# Mutating a nanobody against a bacterial DUF4258 domain-containing protein

Target sequence: MLSSLLKAKSLIHFDFYQDGDSGKRHIAKHNVTLEEINEFFNDSVFFEKQRQDKSFIAYSRLKSGRCLKVIYRKLSKANYFIITAFDLEDLYMIQLLDKEIQ

Starting nanobody: QVQLQESGGGLEQAGDSLRLSCAASGLTLSNYVVGWFRQAPGKEREFVAYILARDGSTYYTNSVKGRFTISRDNAKNTVYLQMNSLKPEDTAVYYCARYDLVRRGRVVTIFEYWGQGTQVTVSS

Here is the predicted structure of the unmutated complex.
């Protein structure tokens, strides 16, 4: 029972890199919203790879059909620091998502 | 560490053909996504082609469609890139990569294994 409740509570929360000249979240430059980031990590199946500097790149398609690329660090198991996010335009990765994620 | 090895690169004239090989020892290629990437001097590494694990489907970047063919020979544990109608713009170091896709819940982790590259030079 307790371990099932812990699994159900595995929502990820976010901190964001802020753009120095505007004070806004950097993702806003690419018209990416907090709601989209929340869907990406908490409601979608996504690809993830770790970079050499220990940051992560992730890829997914949202329910809207929008494909995103997100660059982030994991501050903890349940808290991610979002550096940037923008439209995924690499067609080979989009096709790989569609073919391998079911 | 160096378990993928590209070969077959060289100097070619425009219009010629060349076949690159990506061979693996100690690991299999037949059940994995395998791709070719290239990097020209002063440019970022770019995708060329891949072959999927499940159904063997292939995908190519637009600039090589109709000229390049990726294929797999499971008996030799080797993936090939047949490059026809070569252009000077194809000059680059060509890398093969194996992608391991490991799913846990909603996360699919990509592990990448890269070869060291083979030089292809196409003169006009």
């Amino acid at each position: 029972m307790l371990s099932s409740l812990l699994k159900a509570k595995s929502l990820i929360h976010f901190d964001f890199y802020q753009d120095g000249d505007s004070g806004k979240r950097h993702i806003a430059k690419h018209n990416v919203t907090l709601e989209e980031i929340n869907e990406f990590f908490n409601d979608s199946v996504f690809f993830e790879k770790q970079r050499q500097d220990k940051s992560f790149i992730a890829y997914s398609r949202l329910k809207s059909g929008r494909c995103l690329k997100v660059i982030y660090r994991k501050l903890s198991k349940a808290n991610y620091f979002i550096i940037t996010a923008f439209d995924l335009e690499d067609l080979y990765m989009i096709q790989l998502l569609d073919k391998e994620i079911q | 560490q160096v378990q993928l090895q590209e070969s077959g690169g060289g100097l070619e004239q425009a219009g010629d053909s060349l076949r690159l090989s990506c061979a693996a020892s100690g690991l299999t290629l037949s059940n994995y996504v395998v791709g070719w990437f290239r990097q020209a001097p002063g440019k970022e590494r770019e995708f060329v082609a891949y072959i999927l694990a499940r159904d063997g489907s292939t995908y190519y970047t637009n600039s090589v469609k109709g000229r390049f063919t990726i294929s797999r020979d499971n008996a030799k544990n080797t993936v090939y890139l047949q490059m026809n109608s070569l252009k000077p713009e194809d000059t680059a170091v060509y890398y093969c990569a194996r992608y391991d896709l490991v799913r846990r819940g909603r996360v699919v982790t990509i592990f990448e294994y890269w070869g060291q590259g083979t030089q292809v030079t196409v003169s006009s």

The starting design gripped two parts of its target, a bacterial DUF4258 domain-containing protein. Its CDR3 ran alongside a target strand, with binder Arg106, Val108 and Ile110 making backbone hydrogen bonds to target Phe46 and Glu48. Binder framework residues Phe37 and Phe47, joined by side chains from the CDRs, covered the target's helical surface from Leu91 to Glu100.

All structures and effects on binding are computed estimates that have not been tested experimentally. Numbering runs sequentially along each chain and follows no antibody scheme. Mutations always refer to the binder, and each candidate was made from, and compared with, the best design so far.

Candidate 1. Val33Phe + Tyr50Phe + Val108Asp. Val33 had touched target Leu96, Tyr50 had contacted and hydrogen-bonded to target Tyr92 and Leu96, and Val108 had paired with the target strand beside its Phe47. Predicted binding with these mutations worsened sharply. No reliable docking emerged. A carboxylate beside an aromatic ring may have been costly, but so may the added bulk at 33 or the lost hydroxyl at 50.

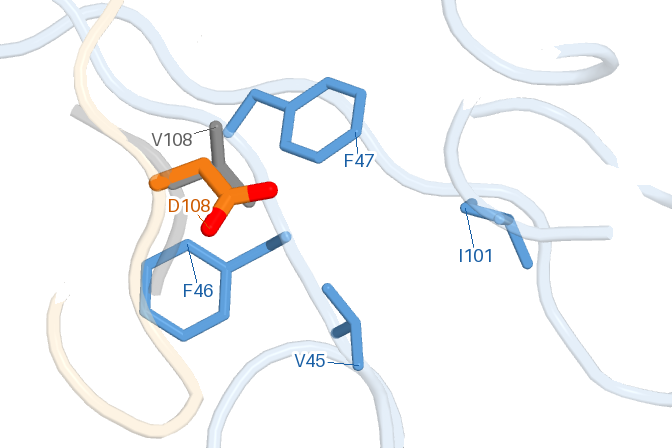
Val108Asp near target Val45, Phe46, Phe47 and Ile101, with the old side chain gray, the new one orange and target residues blue. The close-ups each come from a single predicted structure, whose polar contacts are dashed; a bond that most other predictions lack is treated as absent in the text.

Candidate 2. Tyr99Gly + Ile110Leu + Phe111Tyr. Tyr99 had rested on target Leu96 and Ile110 on target Phe47, while Phe111 had no consistent contact. With these mutations, the binder was expected to bind much less avidly. Its placement was again uncertain. Glycine could have emptied a hydrophobic site and loosened CDR3, although its effect was not isolated.

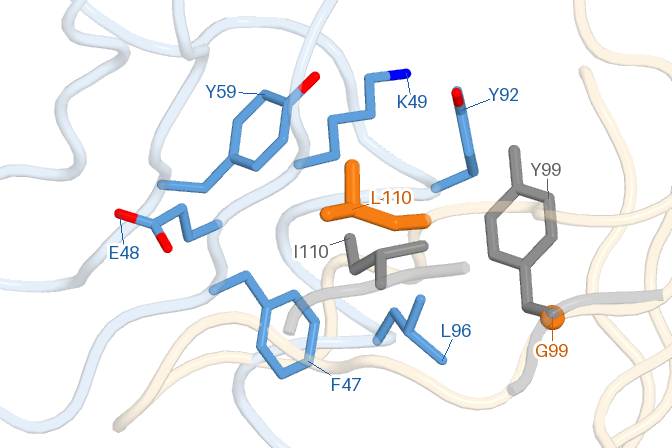
Ile110Leu and Tyr99Gly laid onto the earlier pose, near target Phe47, Glu48, Tyr92 and Leu96.

Candidate 3. Ile110Val. Ile110 had lain against target Phe47, its backbone bonded to target Glu48. Against the best design so far, the variant was predicted to bind tighter. Valine kept those contacts. Elsewhere, binder Val33 reached target Glu100, which also gained hydrogen bonds from the backbone of binder Ala53 and Arg54. The smaller, strand-friendly side chain may have let the binder settle differently against the helix. Ile110Val was carried forward.

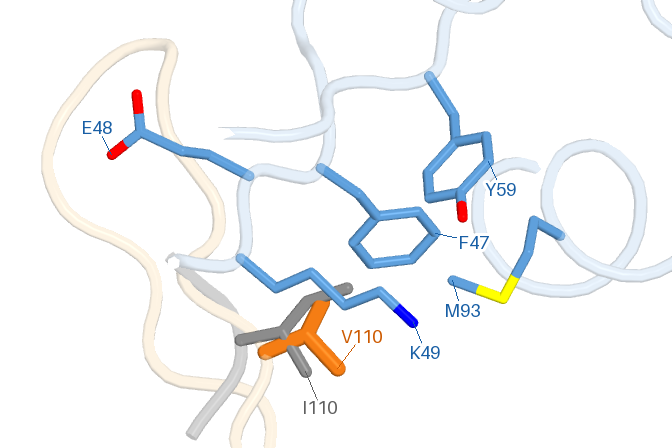
Ile110Val near target Phe47, Glu48, Lys49 and Met93.

Candidate 4. Val108Ile. Val108 had touched target Phe47 and Ile101 while pairing with the strand. The computed verdict on Val108Ile was reduced binding. Isoleucine kept the pairing and traded target Ile101 for Val45, but binder Val33, Ala53 and Arg54 lost hold of target Glu100. In this setting, the extra carbon perhaps disturbed the fit at the helix.

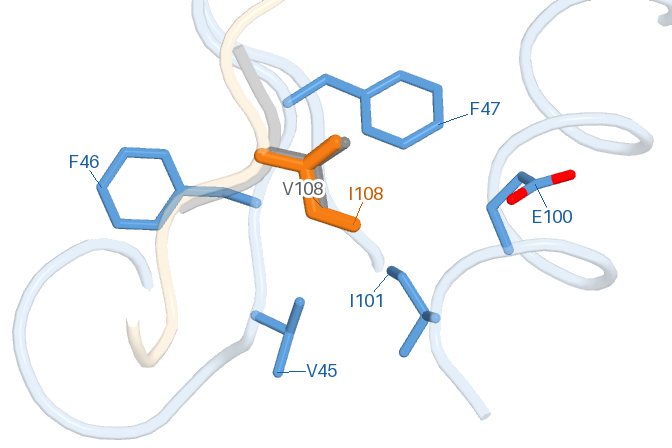
Val108Ile near target Val45, Phe47, Glu100 and Ile101.

Candidate 5. Val107Thr + Val108Phe + Thr109Arg. Val107 had contacted target Phe46 and Glu48, Val108 target Phe47 and Ile101, and Thr109 had grazed target Glu48. Modeled binding with this set worsened. Thr107 kept valine's contacts, Phe108 reached target Val45, Leu97 and Glu100, and Arg109 formed a salt bridge with target Glu48. However, Arg109 also approached the like-charged target Lys74, and CDR2 lost its backbone bonds to target Glu100, possibly outweighing the gains.

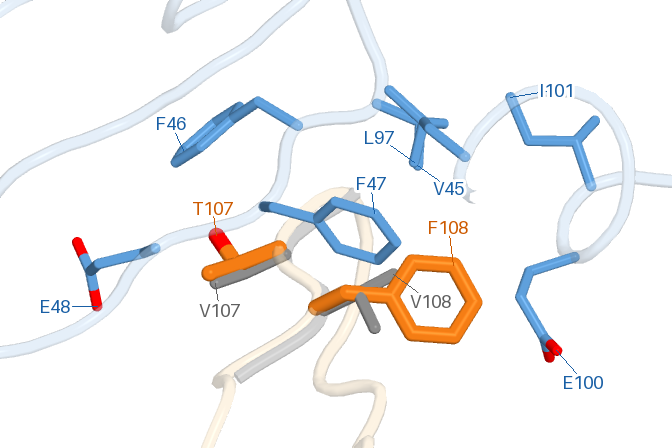
Val108Phe and Val107Thr near target Val45, Phe46, Phe47, Glu48 and Leu97.

Candidate 6. Val33Ala + Tyr59Phe + Thr109Ser. Val33 had met target Leu96 and Glu100, Tyr59 had leaned on target Tyr92 and Gln95, and Thr109 had brushed target Glu48. With these mutations, the binder was predicted to bind far less avidly. Ala33 scarcely reached its neighbors, Phe59 exchanged target Tyr92 for Lys99, and Ser109 stayed marginal. Poorer coverage of the helix was a plausible cause.

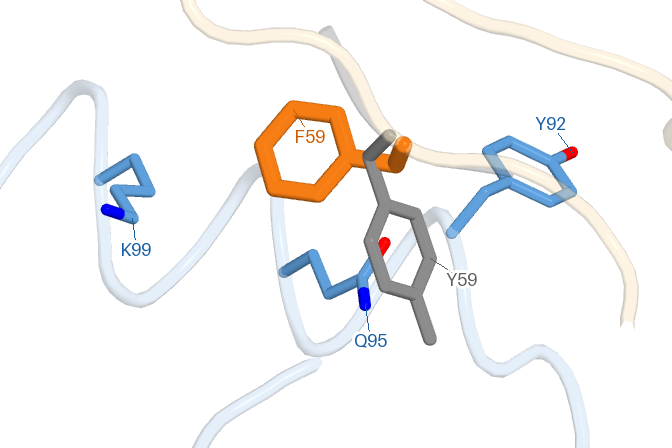
Tyr59Phe near target Tyr92, Gln95 and Lys99.

Candidate 7. Thr109Ser. Thr109 had made only glancing contact with target Glu48. The variant and the best design so far were predicted to bind about the same. Serine was equally peripheral, though binder Tyr99 lost contact with target Leu96. The methyl group seemed dispensable, which pointed to the other mutations as the likelier trouble in candidate 6. Thr109 was retained.

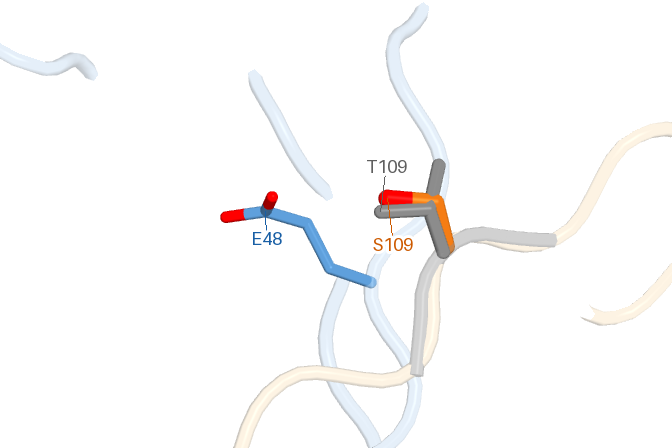
Thr109Ser near target Glu48.

Candidate 8. Tyr59Asn + Arg106Asn + Val108Tyr. Tyr59 had touched target Tyr92 and Gln95, Arg106 had stretched along target Asn42 to Phe46, and Val108 had met target Phe47 and Ile101. The modeled verdict was greatly reduced binding. Asn59 hydrogen-bonded to target Gln95, Asn106 to the backbone of target Phe41 and Ser44, and Tyr108 to that of target Glu100. These bonds apparently could not replace the broad surfaces of the original tyrosine and arginine, or CDR2's lost grip on target Glu100.

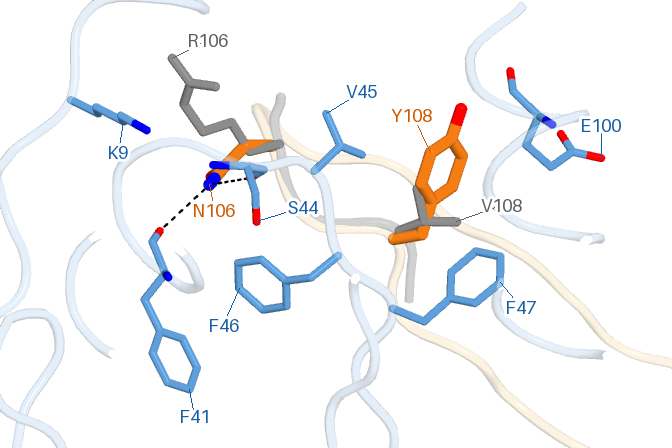
Arg106Asn and Val108Tyr near target Phe41, Ser44, Phe46, Phe47 and Glu100.

Candidate 9. Val33Ile. Val33 had sat against target Leu96 and Glu100. Predicted binding with Val33Ile worsened. Of those partners, isoleucine kept only Glu100, whose bonds to the backbone of binder Ala53 and Arg54 disappeared. The site seemed to have little room for a larger side chain.

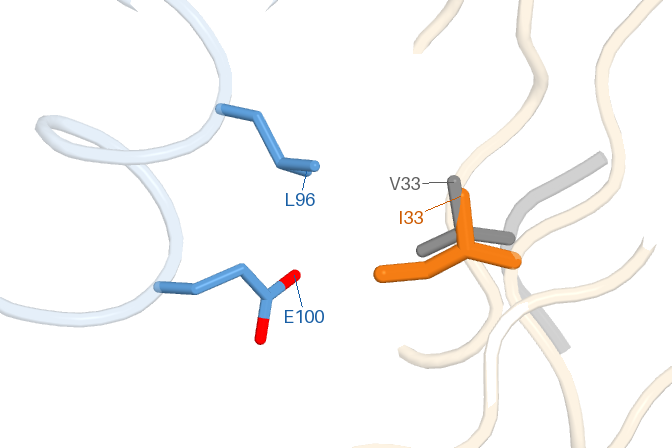
Val33Ile near target Leu96 and Glu100.

Candidate 10. Val34Thr + Val108Ile + Val110Leu. Val34 had no consistent target contact, while Val108 and Val110 had paired with the strand and touched target Phe47. With these mutations, the binder was expected to bind more avidly. Ile108 and Leu110 preserved those interactions, Ile108 added target Val45, and Thr34 stayed out of contact. CDR2's backbone bonds to target Glu100 gave way to a hydrogen bond from binder Asn31 and a salt bridge from binder Arg54, while binder Asp55 paired with target Lys99. This charge matching may explain the gain. Val108Ile alone had been unfavorable, so context evidently mattered, and no single mutation could be credited. All three were carried forward.

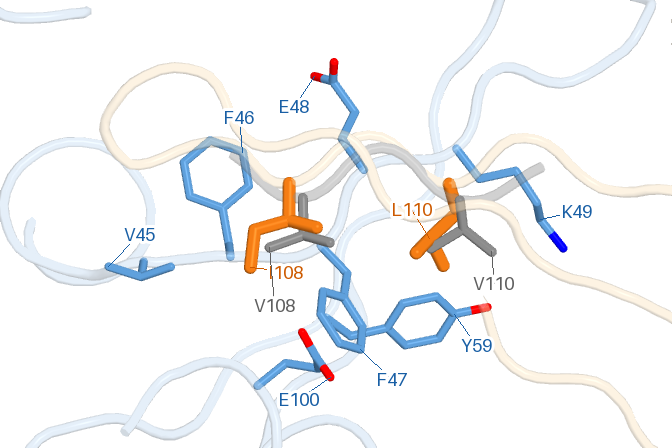
Val108Ile and Val110Leu near target Val45, Phe46, Phe47 and Glu48.

Candidate 11. Tyr50Ile + Leu101Gly + Ile108Phe. Tyr50 had covered target Tyr92 and Leu96, Leu101 target Phe47 and Glu100, and Ile108 target Val45 and Phe47. Against the best design so far, the variant was computed to bind much more weakly. Ile50 kept its neighbors but could not hydrogen-bond to the backbone of target Leu96, Gly101 made no steady contact, and Phe108 swapped target Val45 for Ile101. The missing hydroxyl and the gap left by glycine were both plausible costs.

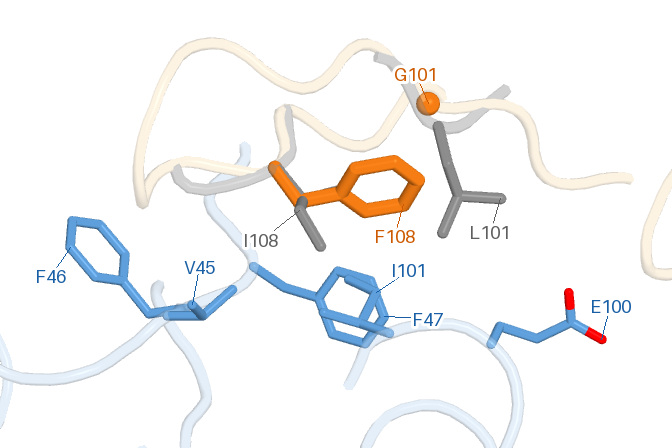
Ile108Phe and Leu101Gly near target Val45, Phe47, Glu100 and Ile101.

Candidate 12. Leu52Tyr. Leu52 had rested against target Lys99. The predicted verdict on Leu52Tyr was essentially unchanged binding. Tyrosine kept that contact and reached target Leu96, while binder Leu101 left target Phe47. The position appeared to accept a ring without net benefit, and Leu52 stayed.

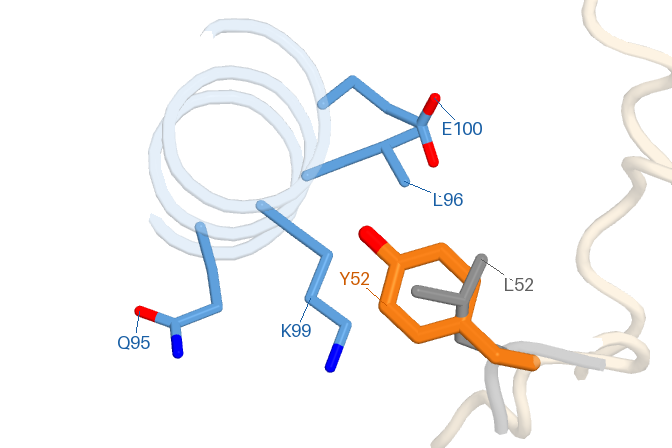
Leu52Tyr near target Gln95, Leu96, Lys99 and Glu100.

Candidate 13. Tyr50Lys + Arg54His + Arg106Lys. Tyr50 had engaged target Tyr92 and Leu96, Arg54 had formed a salt bridge with target Glu100, and Arg106 had spanned target Asn42 to Phe46. Computed binding with this set worsened greatly. Lys50 touched only target Tyr92, His54 lost the salt bridge, and Lys106 kept just target Ser44 and the backbone pairing. Positive charge alone did not reproduce arginine's contacts at 106, though any of these losses could have contributed.

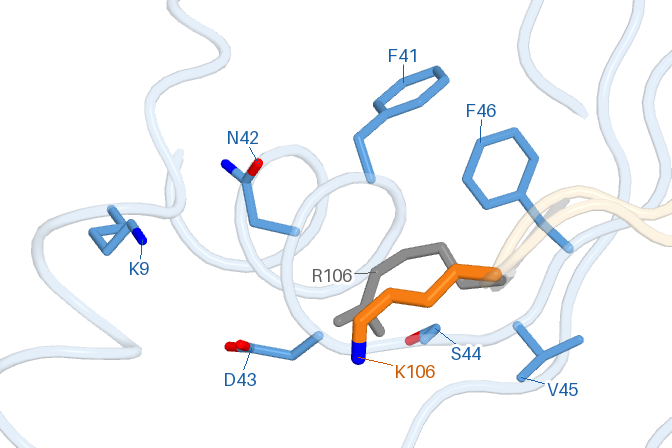
Arg106Lys near target Asn42, Asp43, Ser44, Val45 and Phe46.

Candidate 14. Tyr59Asp. Tyr59 had lain across target Leu91, Tyr92 and Gln95. With Tyr59Asp, the binder was predicted to bind far less avidly. Aspartate hydrogen-bonded to target Gln95 but reached neither hydrophobic residue. Binder Tyr50 also slipped off target Leu96, and binder Asp55 lost its salt bridge. This lone mutation suggested that the tyrosine both covered the helix and helped position the rest of CDR2.

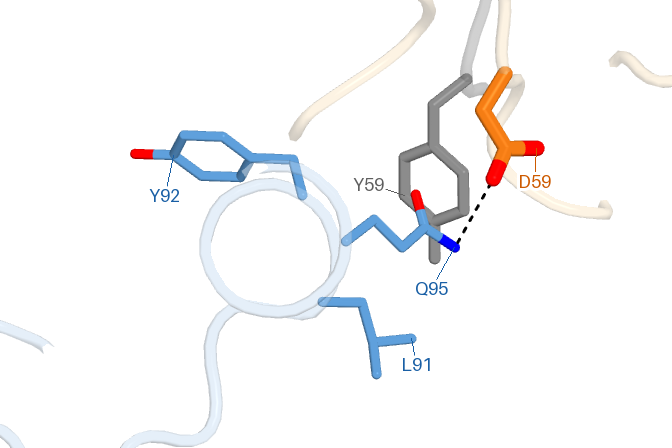
Tyr59Asp near target Leu91, Tyr92 and Gln95.

Candidate 15. Val33Ile + Tyr50Glu + Leu110Lys. Val33 had touched target Leu96, Tyr50 target Tyr92 and Leu96, and Leu110 target Phe47, with a backbone bond to target Glu48. Relative to the best design so far, the variant was expected to bind much more weakly. Ile33 still met target Leu96, but Glu50 offered only a hydrogen bond to target Tyr92, and Lys110 lost both the ring contact and the backbone bond. Charges probably suited these hydrophobic sites poorly.

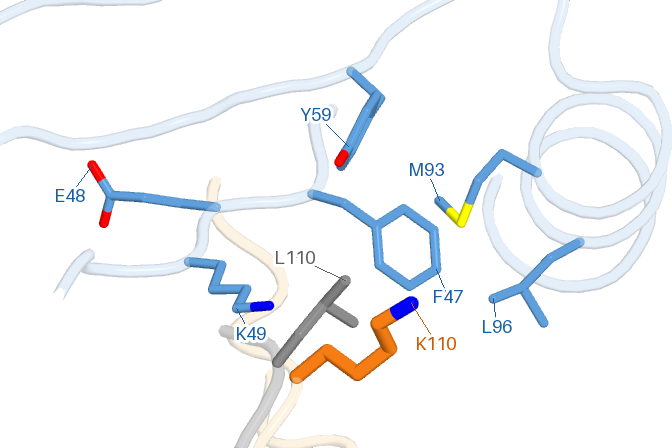
Leu110Lys near target Phe47, Glu48, Lys49 and Met93.

Candidate 16. Val33Ile + Tyr59Lys + Tyr99Asn. Val33 had contacted target Leu96, Tyr59 target Leu91, Tyr92 and Gln95, and Tyr99 target Met93. The computed verdict was sharply reduced binding. The binder shifted position, and although Ile33 kept its contact, Lys59 and Asn99 found no stable partners. Removing both rings likely deprived the helix of much of its cover.

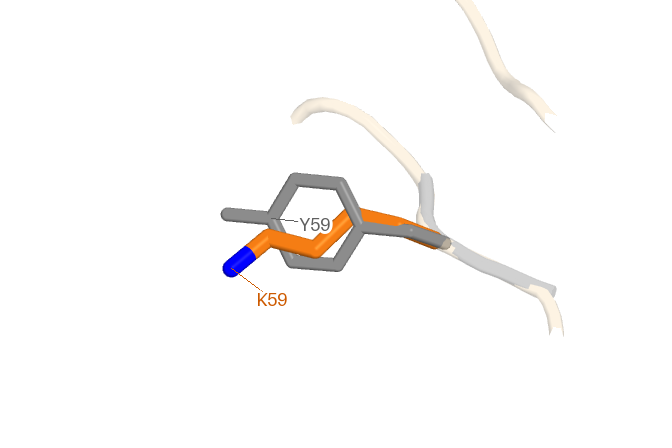
Tyr59Lys with the old binder laid onto the new pose and no target residue close enough to draw.

Candidate 17. Tyr59Gly + Tyr99Gln + Arg106Leu. The tyrosines had covered target Leu91, Tyr92, Gln95 and Met93, and Arg106 had followed target Asn42 to Phe46. Predicted binding with these mutations worsened greatly. No trustworthy pose was obtained, so new contacts could not be assigned. The set may have weakened the helix and strand sides at once.

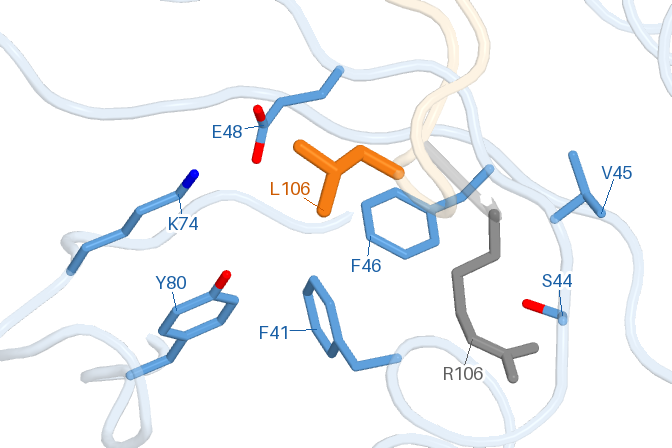
Arg106Leu laid onto the earlier pose, near target Phe41, Ser44, Val45 and Phe46.

Candidate 18. Ile108Ala. Ile108 had touched target Val45 and Phe47 while pairing with the strand. With Ile108Ala, the binder was expected to bind much less avidly. Alanine kept the pairing and target Phe47 but lost target Val45. Binder Leu110 also left target Phe47, and binder Tyr99 left target Met93. Backbone bonds seemed insufficient without a side chain large enough to support the surrounding hydrophobic cluster.

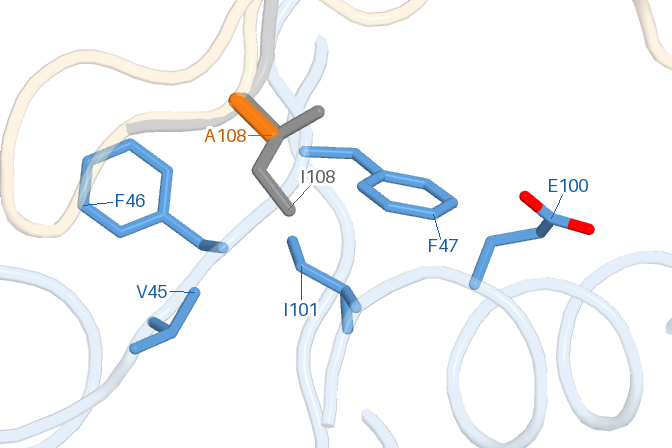
Ile108Ala near target Val45, Phe46, Phe47 and Ile101.

Candidate 19. Ser57Ile + Tyr59His + Arg106Thr. Ser57 had skimmed target Lys99, Tyr59 had covered target Leu91, Tyr92 and Gln95, and Arg106 had spanned target Asn42 to Phe46. Against the best design so far, the variant was predicted to bind far more weakly. Ile57 stayed marginal and His59 engaged only target Gln95. Thr106 kept target Val45 and the backbone pairing and hydrogen-bonded to target Lys9, but lost target Asn42 to Ser44. Shorter polar side chains again seemed to cover too little.

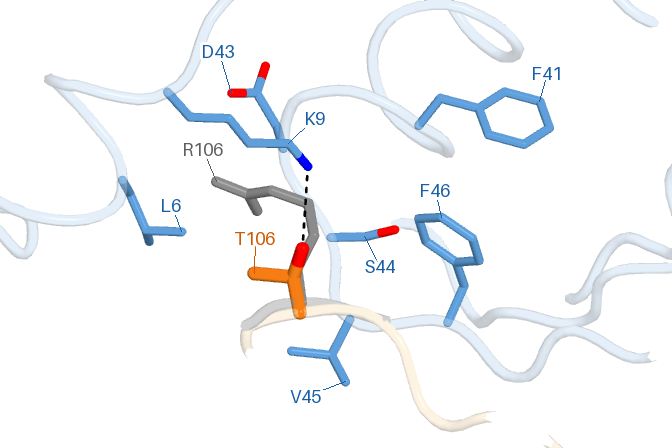
Arg106Thr near target Lys9, Asp43, Ser44, Val45 and Phe46.

The best design overall was candidate 10, which differed from the start by Val34Thr + Val108Ile + Ile110Leu. It was predicted to bind far better than the starting nanobody, and its interface was modeled with confidence.

Final sequence: QVQLQESGGGLEQAGDSLRLSCAASGLTLSNYVTGWFRQAPGKEREFVAYILARDGSTYYTNSVKGRFTISRDNAKNTVYLQMNSLKPEDTAVYYCARYDLVRRGRVITLFEYWGQGTQVTVSS

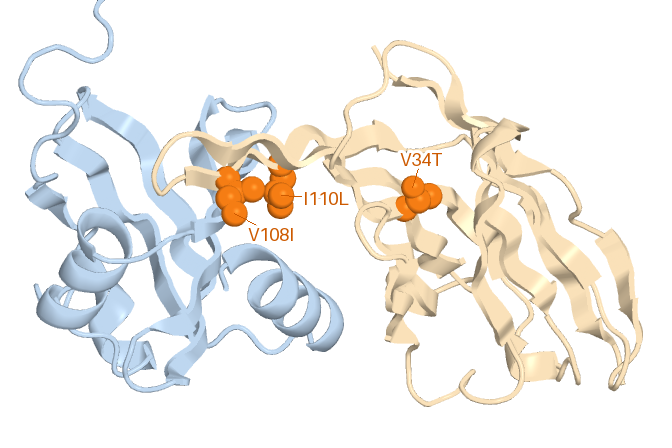
The final complex, with the target pale blue, the binder pale orange and side chains that differ from the start as orange spheres.

Along the target strand, the predictions favored a CDR3 that paired its backbone with target Phe46 and Glu48 and set medium-sized aliphatic side chains against target Phe47. That meant valine or isoleucine at binder 108 and valine or leucine at 110, chosen together because their effects depended on context. Binder Arg106 supplied the reach along target Asn42 to Phe46, and binder Glu112 complemented target Lys49.

On the helix, the predictions favored aromatic cover from binder Tyr50, Tyr59 and Tyr99, alongside framework Phe37 and Phe47, with a compact Val33 against target Leu96. At the rim, binder Arg54 and Asp55 matched the charges of target Glu100 and Lys99. Binder positions 52 and 109 tolerated tyrosine and serine, respectively, without gain.

The clearest things to avoid, each unfavorable alone in the models, were aspartate at binder 59, alanine at 108 and isoleucine at 33. Replacing binder Tyr50, Tyr99 or Arg106, or putting a charge at 108 or 110, also accompanied large predicted losses, though only in combination with other mutations. Throughout, the predictions favored keeping broad hydrophobic contact over exchanging it for an isolated hydrogen bond.